Engineer: The target is an ATP-cone domain-containing protein from the Microgenomates group.

Target sequence: MEIQVRKRDGNLEPWSYDKLVAAIGKAGIPVQEAEEIASSVQSWAQQSAVDGNIDSTQIRDKVIEALKSQFPSESRNFETYKKE

Starting minibinder: SIVEAVRRILERMPGEAEGKSEAYEEARAELGELVKKLVKANDLEALLAIVRQISKNAVAVRIFLKFFNENVGDNKELYKRVIKEFLKSDNLYD

Predicted structure:
């Protein structure tokens, strides 16, 4: 199933596994773990999407939740991603 | 130069739905070897230049991170500085 990500500005963007893996990896997560987390978040997003849409903030929160136990410092990095 | 090498690499990265090609595999290997060499040389400024240049290309970022993580070892300073530079880039879902 194809899903869309509703960004904070209201624009829709197609779901991209590659973008999700890259975003997680940029926070300092090893690539294999980032791939596993992204796959889990993708499965969750497919089940949680409403009319094929999911909010980017829901994706962000789900990633943070997945990181808390094993990667607590990196979950904080992900929360502050793009902060100056 | 590193900028020119990375530009040529990025030209061969696939789009989101594209399959792997021989050109992609060559570019992937070139990027991997470049990252490995620079990490071993502890060349922070060159690595940061690459990070800035690739930051919006998800495929290239994944490749960079794979080889970087495999080669950085316990060099915590290099790791932290490279991650800090990635964190300056636009979030792909913001």

Analyst: All the structures and outcomes here are computational predictions, judged at the binding interface rather than measured.

Engineer: The first step is N69->S, in the binder's helix 4. What happens?

Analyst: It ranks about the same, so the starting design remains the parent. Asparagine only grazes target I29, P30 and V31, and serine still brushes V31, so there seems to be little to lose.

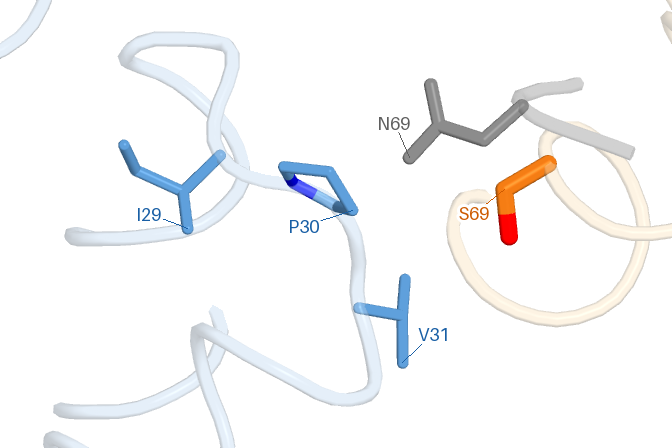
N69->S, with the old side chain gray, the new one orange, and target I29, P30 and V31 blue. Only one of the repeated predictions is pictured each time, with dashes for its possible hydrogen bonds; the discussion ignores those that don't recur across predictions.

Engineer: What about A17->H, in a binder loop?

Analyst: Predicted affinity rises, and this becomes the parent. Alanine has no steady partner, whereas histidine just reaches target P14 and W15. Binder N69 also gains a hydrogen bond to the backbone of target V31, so the benefit may be partly indirect.

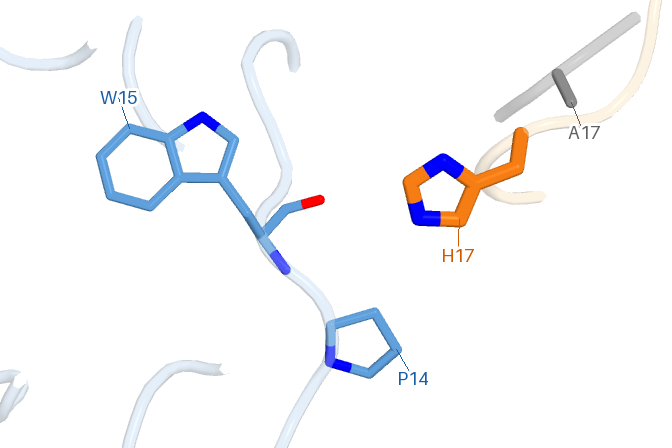
A17->H beside target P14 and W15.

Engineer: And E16->W, next door?

Analyst: That ranks worse and is dropped. Glutamate hydrogen-bonds to target S16 and lies against K19, while tryptophan rests on P14 instead. Binder A58 also loses contact with target D18. The bulky ring probably cannot make up for the lost polar interaction.

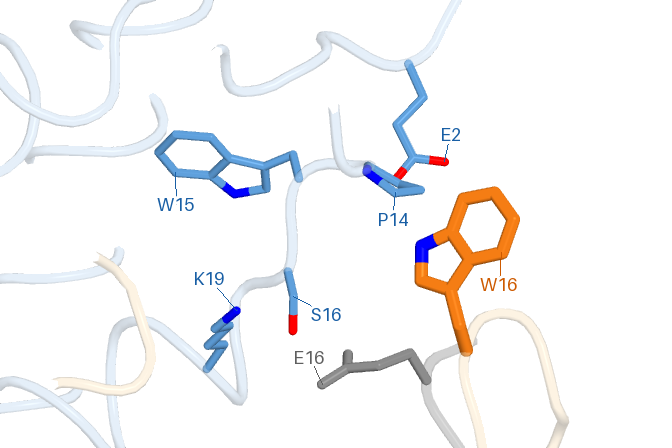
E16->W with target P14, W15, S16 and K19.

Engineer: How does N69->V fare in helix 4?

Analyst: Predicted affinity falls sharply, so asparagine stays. Valine cannot form the side-chain hydrogen bond to the backbone of target V31 and finds no stable contact in its place. A nonpolar, beta-branched residue may suit neither the target's polar backbone nor the binder's helix.

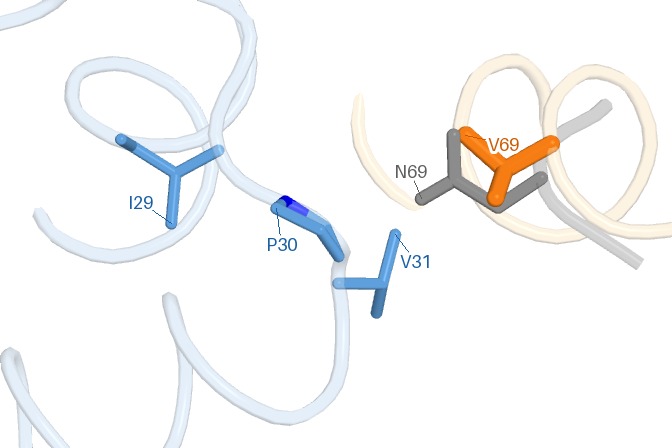
N69->V near target I29, P30 and V31.

Engineer: Suppose F86->Y in helix 5 comes with N91->D in the binder's tail loop.

Analyst: Predicted affinity is essentially unchanged, and neither is kept. Either ring at 86 lies against target K26. Aspartate gives up asparagine's contacts with target Y81 and K82 and only skims K26, while binder L92 and Y93 pick up target L20 and E13, respectively. Binder N69 loses its hydrogen bond here too, so that loss alone may not explain valine's large penalty.

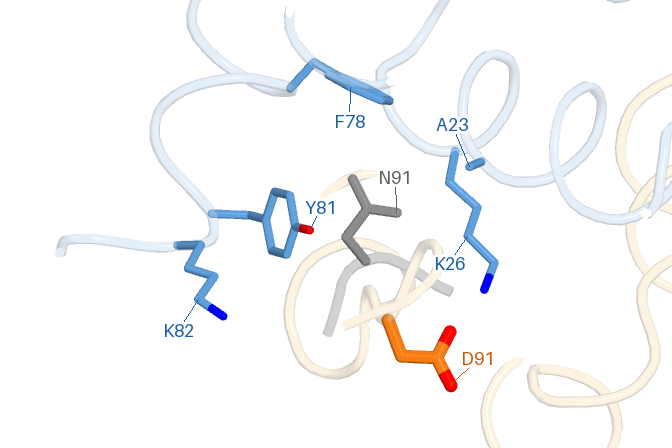
N91->D with target K26, Y81 and K82.

Engineer: What does N69->Q do?

Analyst: It is predicted to stabilize the complex and is carried forward. Glutamine keeps the hydrogen bond to the backbone of target V31, adds one to the backbone of I29, and sits against P30. Its extra methylene probably brings the amide within better reach of this stretch.

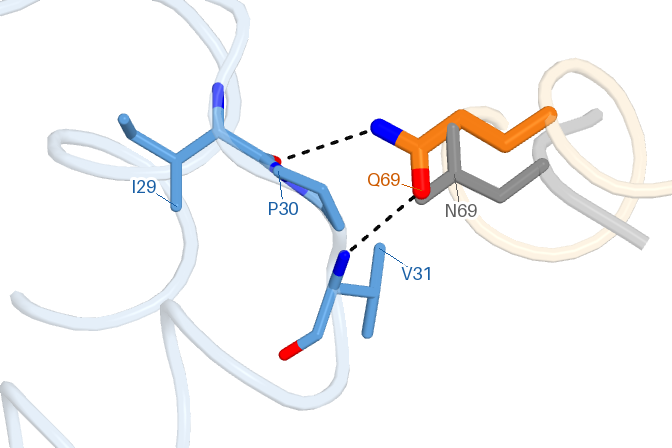
N69->Q alongside target I29, P30 and V31.

Engineer: Next, L65->H in helix 4 together with Y93->Q in the tail?

Analyst: The pair ranks far worse and is discarded. In the parent, L65 covers target G25, while Y93 contacts target V5, S56 and I59 and hydrogen-bonds with S16 and S56. The edited binder cannot be placed reliably, so its contacts are unknown. Losing hydrophobic surface is a plausible cause, but neither edit can be singled out.

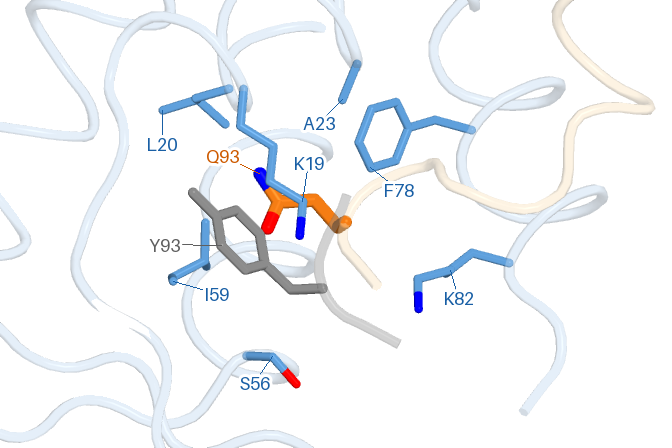
Y93->Q among target L20, S56, I59 and F78.

Engineer: And Y79->K in helix 5 with D90->P in the tail?

Analyst: Predicted affinity is higher, and both enter the parent. Lysine loses tyrosine's hydrogen bond to the backbone of target G28. Aspartate brushes target K26 and Y81, and proline only K26. Elsewhere, a hydrogen bond to K26 passes from binder S89 to S55, and binder L92 reaches target I59. Proline might restrain the tail, but the contacts do not clearly explain the gain, and the edits are not tested separately.

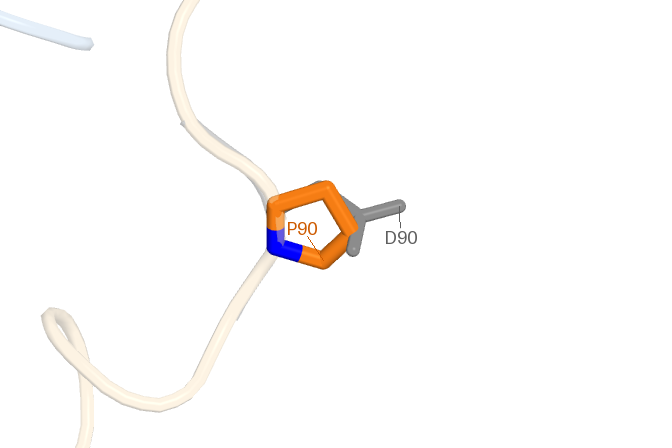
D90->P, with no target residue near enough to be drawn.

Engineer: Does L87->I in helix 5 make a difference?

Analyst: It is predicted to destabilize the complex, so leucine remains. Leucine spans target N77 and Y81, but isoleucine reaches only N77. Binder S55 loses its new bond to target K26, and binder L92 leaves target L20 and A23. With size unchanged, side-chain shape appears to matter.

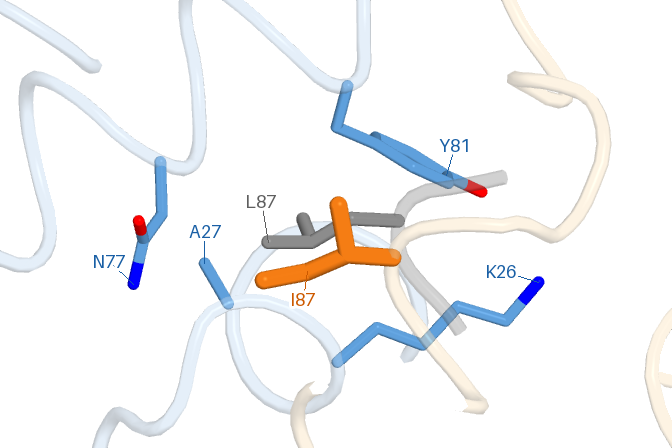
L87->I facing target N77 and Y81.

Engineer: What comes of Y93->D?

Analyst: Predicted affinity is much lower, and the parent stands. Here tyrosine contacts target V5, K7, E13, K19 and I59 and hydrogen-bonds to the backbone of S16. Aspartate merely skims V5, K7 and S56. Binder I83 gains target A27, but binder L92 loses target L20 and I59, and binder S55 again loses its bond. A short, charged group seems poorly matched to this partly hydrophobic surface.

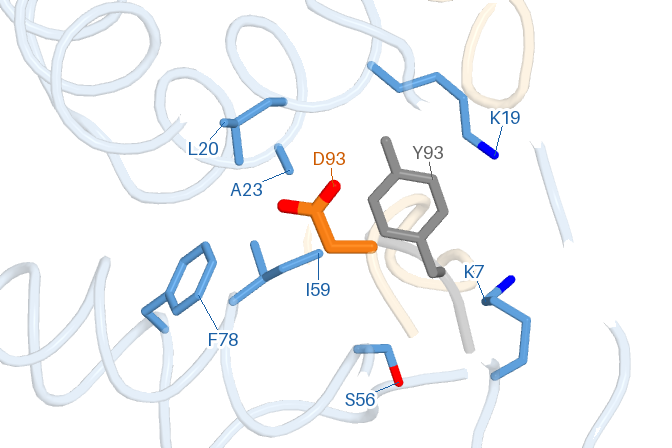
Y93->D amid target K7, K19, S56 and I59.

Engineer: How about G15->K and H17->G, in the binder's early loop?

Analyst: The ranking hardly moves, and neither is adopted. Position 15 has no steady partner either way. Glycine at 17 gives up histidine's contact with target P14, and binder L92 loses target L20, A23 and I59. Histidine's contact therefore looks dispensable, at least alongside the new lysine.

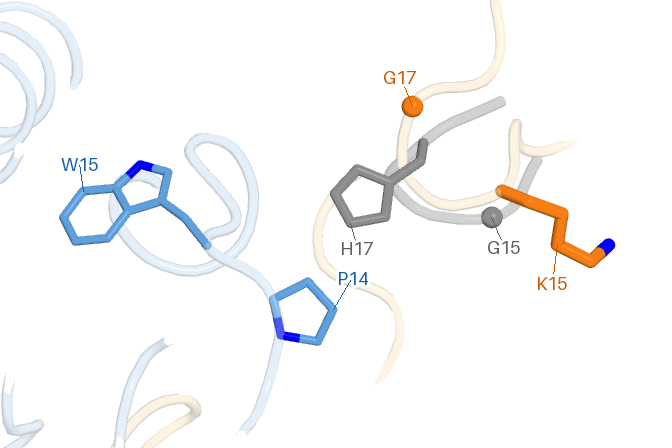
G15->K and H17->G with target P14 and W15.

Engineer: And N91->E in the tail?

Analyst: Predicted affinity stays about level, so the parent is unchanged. Asparagine leans on target Y81, whereas glutamate only grazes K19 and K26, and binder L92 loses target I59. A negative charge near those lysines brings no evident advantage.

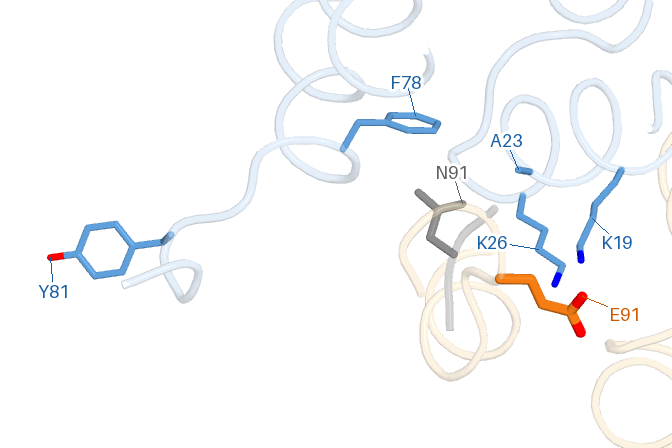
N91->E near target K19, K26 and Y81.

Engineer: What if the edit is N91->V?

Analyst: It also ranks about the same and is not kept. Valine trades target Y81 for A23 and F78, while binder S55 loses a hydrogen bond to target K26. Position 91 seems to tolerate quite different chemistries.

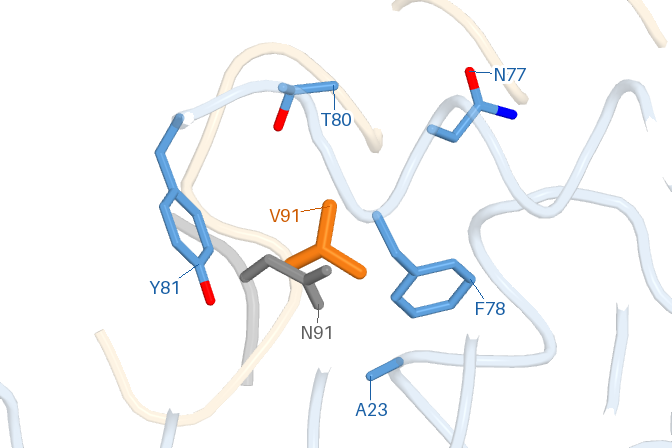
N91->V beside target A23, F78 and Y81.

Engineer: How does Y93->I turn out?

Analyst: It ranks better and becomes the parent. Isoleucine gives up tyrosine's hydrogen bond and most of its partners, settling against target L20, I59, R60 and F78. Binder L92 releases target L20, A23 and I59, but its backbone now hydrogen-bonds to target K7. A compact hydrophobic side chain probably fits this patch better than tyrosine, and far better than aspartate.

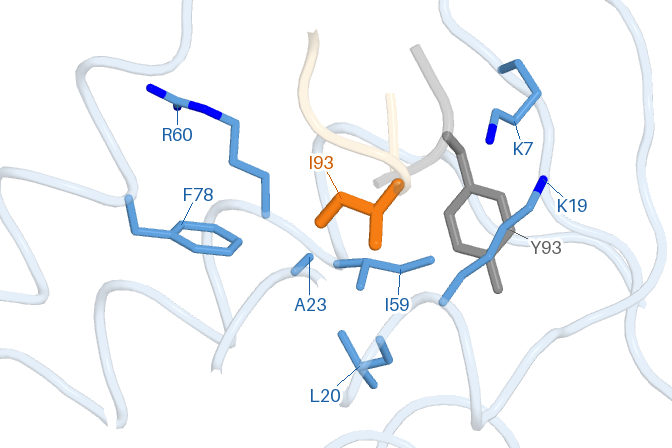
Y93->I among target L20, I59, R60 and F78.

Engineer: What about L87->P in helix 5?

Analyst: It is predicted to destabilize the complex severely and is rejected. Proline loses leucine's contacts with target N77 and Y81. Binder Q69 gains contact with target V31, but binder I83, L92 and I93 lose their links to target G28, K7 and R60, respectively. Lacking a backbone NH, proline may also distort the helix leading into the tail.

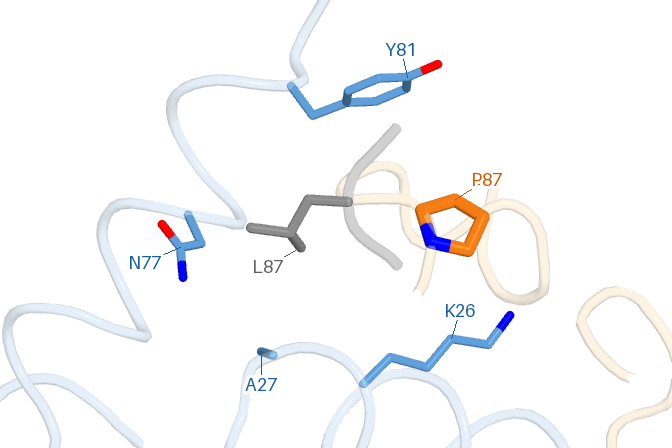
L87->P opposite target N77 and Y81.

Engineer: And I83->T, a turn earlier?

Analyst: Predicted affinity holds about steady, and isoleucine stays. The contact shifts from target G28 to A27. Binder H17 and Q69 gain contact with target S16 and V31, respectively, and binder S89 regains its hydrogen bond to target K26. These additions bring no clear net benefit.

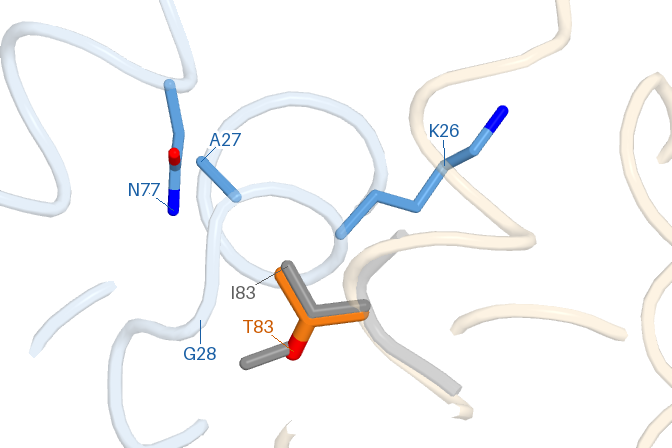
I83->T next to target A27 and G28.

Engineer: What happens with L87->R in helix 5 plus L92->I in the tail?

Analyst: Predicted affinity falls, so neither is retained. Arginine keeps target N77 and Y81 and adds a hydrogen bond to T80. Isoleucine keeps target K7 and K19 and adds A22 and A23. Binder E16 gains contacts too, but binder Q69 loses its bond to the backbone of target I29. That loss, or partly burying a charge, might contribute, though the contacts do not settle the cause or which edit is responsible.

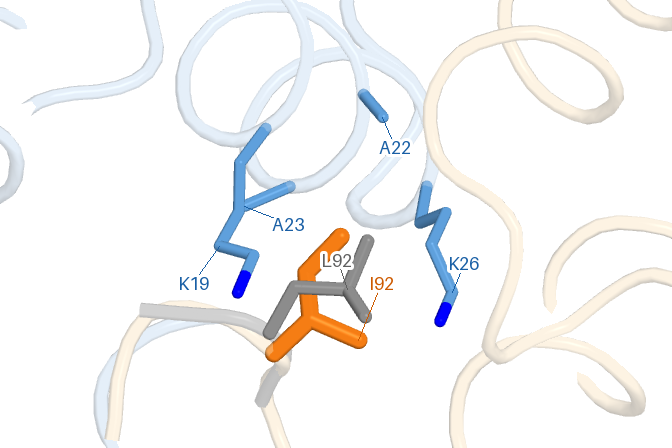
L92->I with target K19, A22 and A23.

Engineer: Which design is best overall?

Analyst: The one carrying A17->H, N69->Q, Y79->K, D90->P and Y93->I. It ranks far better than the start, and its interface is predicted with confidence.

Final sequence: SIVEAVRRILERMPGEHEGKSEAYEEARAELGELVKKLVKANDLEALLAIVRQISKNAVAVRIFLKFFQENVGDNKELKKRVIKEFLKSPNLID

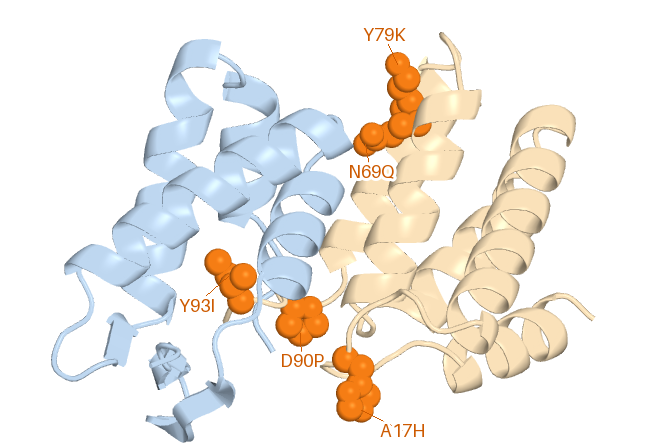
The final complex, with the target pale blue, the binder pale orange, and side chains that differ from the start as orange spheres.

Engineer: So what does this target want from a binder?

Analyst: In the predicted complex, binder A58, V59, V61, R62 and L65 cover the target helix from D18 to K26, with R62 forming salt bridges to target D18 and E35. Binder S55 and F86 engage target K26, and binder D94 pairs with target R8. None of these binder positions is edited alone, so their roles are inferred from structure.

The predictions favor glutamine at binder 69 to reach the target backbone at I29 and V31, leucine at 87 to span target N77 and Y81, and isoleucine at 93 for the patch around target L20, I59 and F78. They also prefer histidine over alanine at 17, and lysine at 79 with proline at 90 as a pair. Positions 83 and 91 tolerate the replacements tried.

They disfavor tryptophan at 16, valine at 69, isoleucine or proline at 87, and aspartate at 93, as well as the pairs L65->H with Y93->Q and L87->R with L92->I. Broadly, they favor a polar group long enough to reach the target's backbone, and well-shaped nonpolar side chains on its hydrophobic patches.